Nanobody variants against bacterial mannose-6-phosphate isomerase

The target was a bacterial mannose-6-phosphate isomerase, modelled with this sequence: MQRVVVANQARFAAEKMQKVPLFESGRFFCDLYCLAPGQSQRVHSHAESDKVYYVLSGRATIQVGGEVDEVDAGIAVLAPAGLAHGVDNRTAGPVTLLVFMAPRPEHG

The starting nanobody, numbered sequentially rather than by an antibody scheme, was: EVQLLESGGGEVQPGGSLRLSCAASGFTFSDYFMSWYRQAPGKQREWVSTIDDDGTAHYAESVKGRFTISRDNAKNTLYLQMSSLRAEDTAVYYCAKLEKPGLDVDGISYNYWGQGTLVTVKP

Predicted structure:
């Protein structure tokens, strides 16, 4: 079986948030997103792909469509295909998220 | 204009201690989160610690229990007390003023940076 201790994969860099690949196939990918304090993933959309943000640690500010909310660890958020979405770390602590996307975006 | 001036770097033996300082000016220091980052040769700059405006501290796992971030708002000064230093702590250490990010940026941090202070932990 392929397995990973997700918490051990986190890394945080000054230039931008880090995406750490965990698993992928021809049908999906699964990444760990690592946002140091003050970092964000810009609002964007995927026409044909659904994305799930699962907050593993910290408190993320997440946008889906016209909604923006603060999301604590242990909560998952769906960004359906076609809706704008992004994530922001407005806290002084690190934020990590498990991120799934299916189907894989063409240039993702 | 925002200015951040780090000091206190130097050479130290493994297991030793150093205290870094960052003198801040050009903004209302007490209103902002402040951070330490570090960059080892050949590596990207990595997050070390952040202290919020209420004094609550957060640390990277690699430095928890060894490093202590603090601030003195009356002196506009940020500190990093480093103890139990190891060879992997060798880096240039940077003070950073965190800007508030927006969801309209490409995940790029807009921190203001100091010039850095070198910490060398001898083998």
């Amino acid at each position: 079986m392929q397995r990973v201790v997700v918490a051990n994969q986190a890394r945080f860099a000054a230039e931008k948030m880090q995406k750490v690949p965990l698993f992928e196939s021809g049908r999906f990918f699964c990444d760990l997103y690592c946002l140091a304090p003050g970092q964000s993933q810009r609002v964007h959309s995927h026409a044909e792909s659904d994305k799930v943000y699962y907050v593993l640690s910290g408190r993320a500010t997440i946008q889906v469509g016209g909604e923006v909310d603060e999301v604590d660890a242990g909560i998952a958020v769906l960004a359906p295909a076609g809706l704008a979405h992004g994530v922001d770390n407005r806290t002084a602590g690190p934020v990590t998220l498990l991120v799934f996307m299916a189907p894989r975006p063409e240039h993702g | 204009e925002v200015q951040l001036l780090e000091s206190g770097g130097g050479e130290v033996q493994p297991g030793g201690s150093l205290r870094l300082s960052c003198a801040a000016s050009g903004f209302t220091f007490s209103d902002y989160f402040m951070s330490w980052y570090r960059q080892a040769p050949g590596k990207q700059r990595e997050w070390v610690s952040t202290i919020d405006d209420d004094g609550t501290a957060h640390y990277a796992e690699s430095v928890k229990g060894r490093f202590t971030i603090s601030r003195d708002n009356a002196k506009n000064t940020l500190y990093l007390q480093m103890s139990s230093l190891r060879a992997e702590d060798t880096a240039v250490y940077y003070c950073a003023k965190l800007e508030k990010p927006g969801l309209d940026v490409d995940g790029i941090s807009y921190n203001y940076w100091g010039q850095g202070t070198l910490v060398t932990v001898k083998p």

All structures and effects on binding described here were computed by a predictive model, not measured.

Step 1. The mutation F33S put serine in place of a CDR1 phenylalanine whose ring lay against the target's loop residues T91 and A92. The variant was expected to be a far weaker binder, so the starting design remained the incumbent. The model could not place the variant reliably on the target. A small, polar serine probably left bare the surface that the ring had covered.

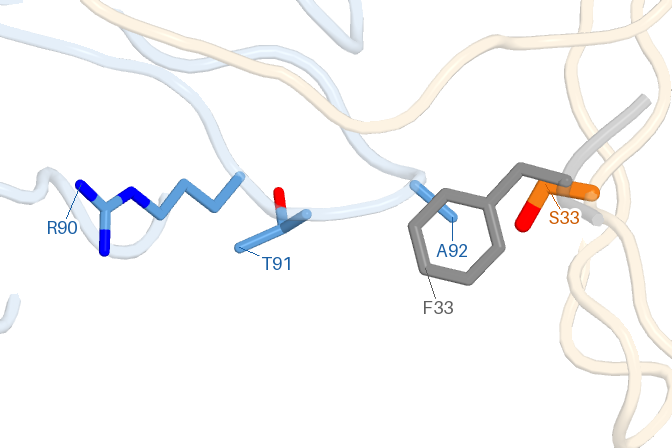
F33S beside target R90, T91 and A92, with the old side chain in gray, the new one in orange and target residues in blue. Here and below, any dashes link polar atoms that lie close in one sampled model; a bond that most other predictions lack is treated as absent in the text.

Step 2. F33I exchanged the same ring, with its contacts to target T91 and A92, for a branched aliphatic side chain. The calculation strongly disfavored it, and F33 stayed. No dependable binding geometry emerged, which suggested that hydrophobicity alone could not stand in for a broad, flat ring.

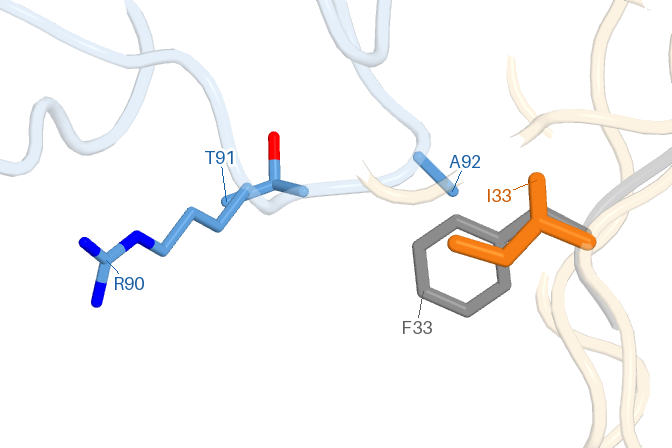
F33I, shown with target R90, T91 and A92.

Step 3. F33R brought a long, positively charged side chain to the spot where phenylalanine met target T91 and A92. This was predicted to diminish binding severely and was dropped. The complex was too uncertain for contacts to be read, but a charge may have been ill suited to a small, largely nonpolar patch next to the target's own R90.

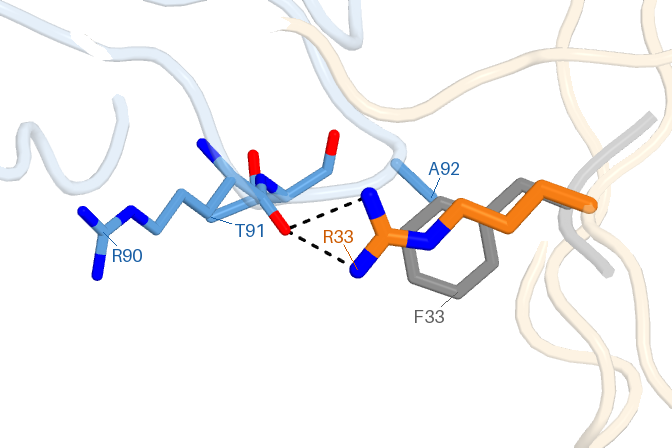
F33R near the target loop formed by R90, T91 and A92.

Step 4. In CDR3, G102T replaced a glycine that had no lasting contact with the target. The mutation was predicted to boost binding, and the variant became the incumbent. T102 made a backbone hydrogen bond to target S40, while binder P101 came to rest on target R90 and binder L103 on target V68. Threonine allows fewer backbone conformations than glycine, so it may have steadied the loop in a useful shape.

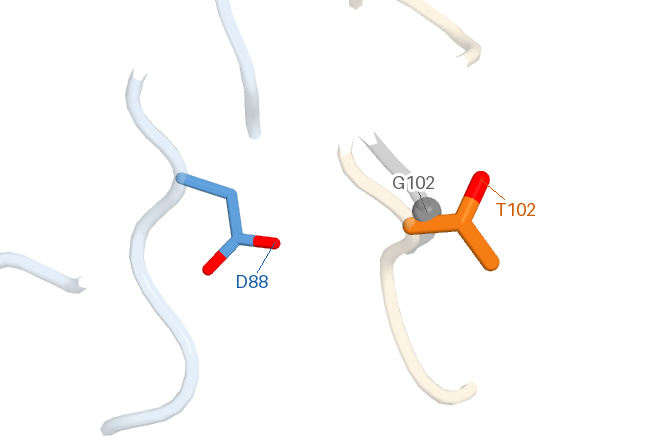
G102T, shown with target D88.

Step 5. L103F enlarged a CDR3 leucine that lay across the target's strand residues Q63, V68, G86, V87 and D88 and shared a main-chain hydrogen bond with target V43. Predicted binding hardly changed, and leucine was retained. Phenylalanine kept those interactions and added packing against target V43 and T61. The surface evidently had room for a ring, but wider contact brought no clear advantage.

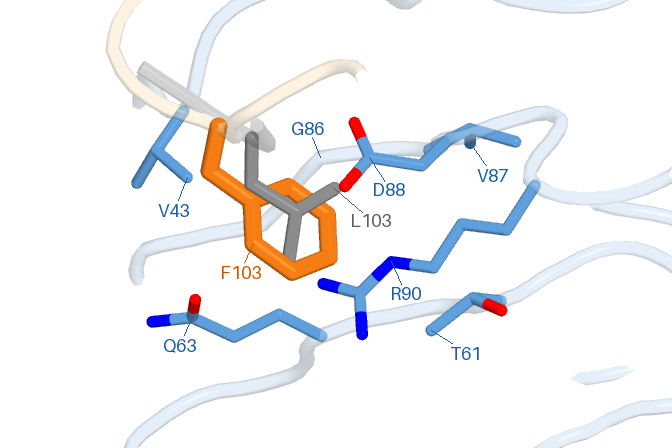
L103F among target V43, T61, Q63, G86, V87, D88 and R90.

Step 6. V105I slightly lengthened a CDR3 valine that made a backbone hydrogen bond to target S40. The calculation was essentially indifferent, and the incumbent stood. Isoleucine preserved the bond, while binder L103 traded packing on target V68 for packing on target V43. A contact made through the backbone probably depended little on the side chain.

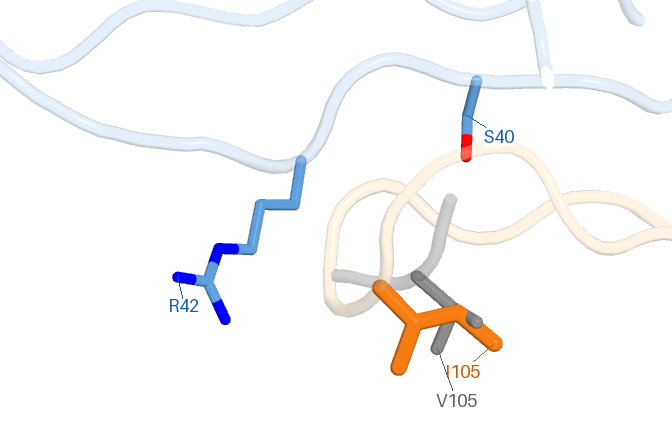
V105I beside target S40 and R42.

Step 7. T50W, L103P and I108M were made together. In CDR2, T50 had rested on target P37 and A92. In CDR3, L103 had covered the strand patch around target V87 and hydrogen-bonded to target V43, while I108 had only grazed target E15. The combination was expected to hurt badly and was discarded. It yielded no trustworthy complex. Tryptophan may have crowded its site, or proline may have distorted CDR3, but no single mutation could be blamed.

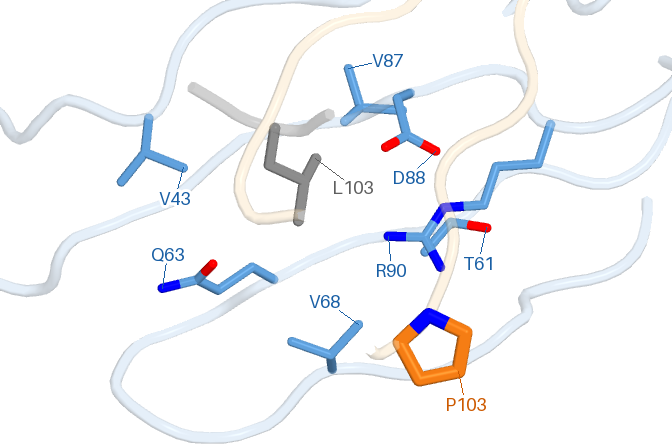
L103P, with the variant laid onto the earlier design's pose, near target V43, T61, Q63, V68, V87, D88 and R90.

Step 8. L98I moved the branch point of a CDR3 side chain that sat against target P37. This variant was expected to be a stronger binder and took over as the incumbent. I98 only brushed target P37 and G38, and binder L103 gained packing on target V43 while losing its main-chain hydrogen bond there. These contacts did not explain the gain, though branching nearer the backbone may have stiffened the base of the loop.

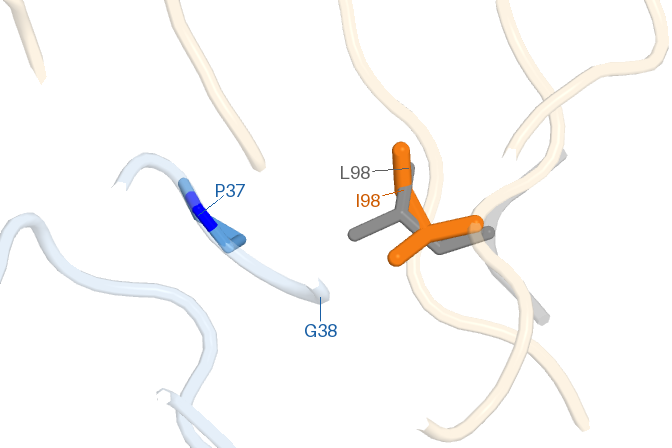
L98I next to target P37 and G38.

Step 9. V105D introduced a negative charge in place of a valine that now made only glancing contact with target R42. It was expected neither to help nor to hurt, and it was not kept. Aspartate lightly touched target S40 and R42, and binder L103 regained its main-chain bond to target V43. No salt bridge formed with the arginine, perhaps because the aspartate stayed mostly in solvent.

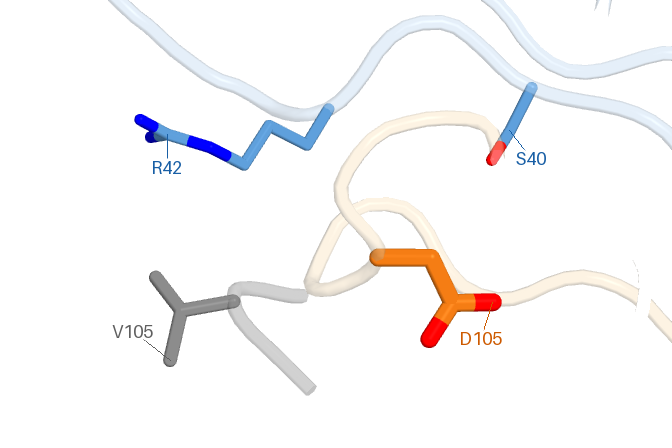
V105D near target S40 and R42, with the old binder laid onto the new pose.

Step 10. F33L substituted leucine for the CDR1 ring covering target T91 and A92. A much weaker binder was expected, and the incumbent was unchanged. Leucine still reached target A92 but lost T91, and a new salt bridge between binder D106 and target R42 did not compensate. Taken with serine, isoleucine and arginine, this suggested that the site needed phenylalanine's flat, nonpolar face.

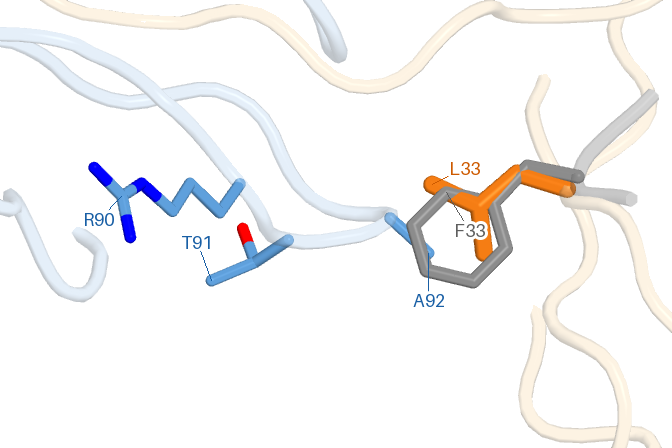
F33L alongside target R90, T91 and A92.

Step 11. T50L, D52M and H58I together made CDR2 more hydrophobic. T50 had contacted target P37 and A92, D52 had skimmed target A92, and H58 had leaned on target A92 and G93. The set was heavily disfavored by the calculation and was left behind. No reliable arrangement of the two proteins was found. The new side chains may have fitted poorly around this target loop, although their separate effects could not be told apart.

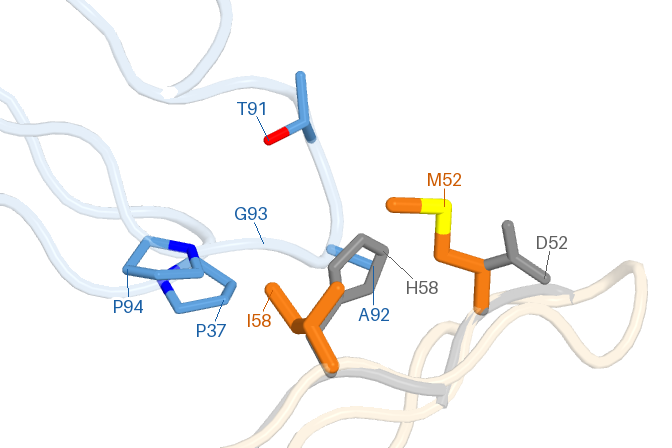
H58I and D52M, with the variant laid onto the earlier design's pose, beside target P37, T91, A92, G93 and P94.

Step 12. D104Q removed the charge from a CDR3 residue that made no persistent contact with the target. Predicted binding stayed about level, so aspartate remained. Glutamine found no steady partner either, consistent with a side chain that contributed little to the interface.

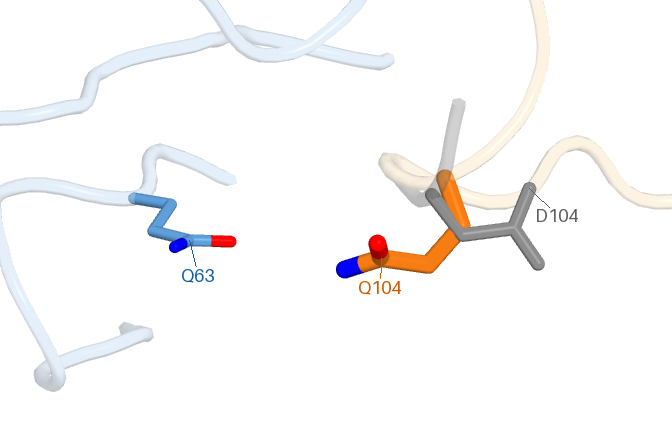
D104Q, shown with target Q63.

Step 13. T102G restored glycine in place of the CDR3 threonine, which by then only just reached target D88. The reversal was predicted to diminish binding and was not adopted. Glycine made faint contact with target S40 and D88, and binder L103 recovered its main-chain bond to target V43. The contacts gave no reason for the loss, but greater loop flexibility would fit both this step and step 4.

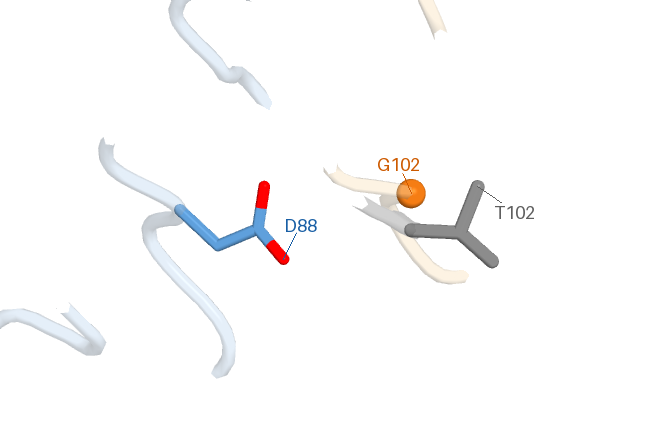
T102G near target D88.

Step 14. D52Y placed a large aromatic residue in CDR2, where aspartate had made marginal contact with target A92. It was expected to hurt greatly, and D52 was kept. The model did not settle on a credible complex. Tyrosine may have been too bulky, or aspartate may have helped shape CDR2 despite touching so little of the target.

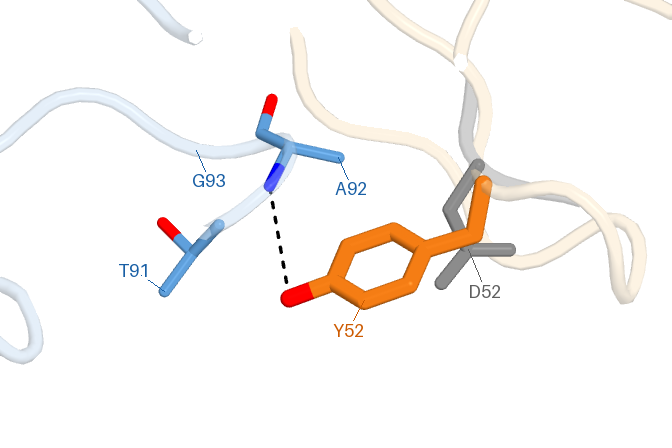
D52Y beside target T91, A92 and G93.

Step 15. H58L replaced the CDR2 histidine that lay against target A92 and G93. The calculation disfavored this sharply, and the incumbent held. The variant's placement was too uncertain to show new contacts. Histidine's flat, polar ring plausibly suited the exposed backbone of those small residues better than a branched hydrocarbon did, which may also have applied to isoleucine in step 11.

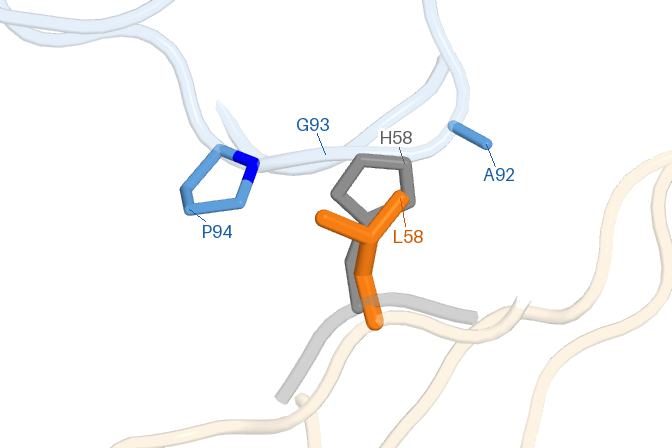
H58L next to target A92, G93 and P94.

Step 16. T102S, V105D and Y110K were combined in CDR3. T102 had grazed target D88, V105 had grazed target R42, and Y110 had held no stable contact. Together they were predicted to boost binding, and all three were carried forward. S102 brushed target S40 and D88, D105 brushed target S40 and R42, and K110 had no steady partner. Binder L103 regained its main-chain bond to target V43, and binder S109 formed hydrogen bonds to the backbone of target A14 and E15. CDR3 may therefore have settled differently. V105D alone had been neutral, and the gain could not be assigned to any one mutation.

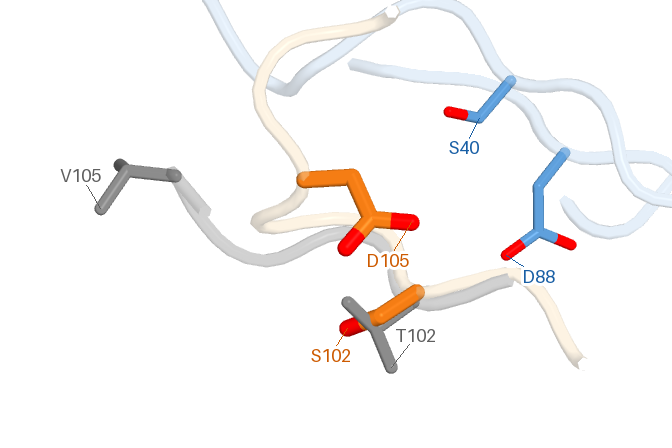
T102S and V105D, shown with target S40 and D88.

The variant from step 16 was the best overall and was expected to be a far stronger binder than the start, with a confidently modelled interface. It differed from the start by L98I, G102S, V105D and Y110K.

Its sequence was: EVQLLESGGGEVQPGGSLRLSCAASGFTFSDYFMSWYRQAPGKQREWVSTIDDDGTAHYAESVKGRFTISRDNAKNTLYLQMSSLRAEDTAVYYCAKIEKPSLDDDGISKNYWGQGTLVTVKP

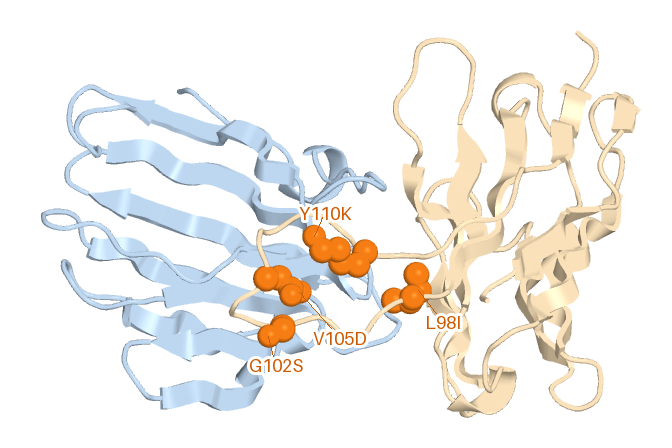
The whole final complex, with the target in pale blue, the binder in pale orange and the side chains that differ from the start as orange spheres.

The predictions favored a close fit around the target loop from T91 to P94 and the nearby P37. On the binder, that meant phenylalanine at 33, aspartate at 52 and histidine at 58, where every single replacement tried was strongly disfavored. A compact threonine at 50 completed this patch, although it was only ever changed alongside other residues. The framework also contributed in the model, without being tested by mutation: binder Y37, Q44, R45 and W113 gathered around target A13 and A14, and binder W47 covered target F12, A36, P37 and P94.

In CDR3, the calculation preferred isoleucine to leucine at 98, beside target P37, and threonine to glycine at 102, with serine accepted there in combination. Leucine or phenylalanine at 103 suited the target strand from G86 to D88. Binder P101 added packing, and binder L103 and S109 held the target's backbone through hydrogen bonds. Positions 104 and 105 tolerated the substitutions tried. The predictions argued against removing the ring at 33, loading CDR2 with bulky or hydrophobic replacements, and leaving a glycine at 102.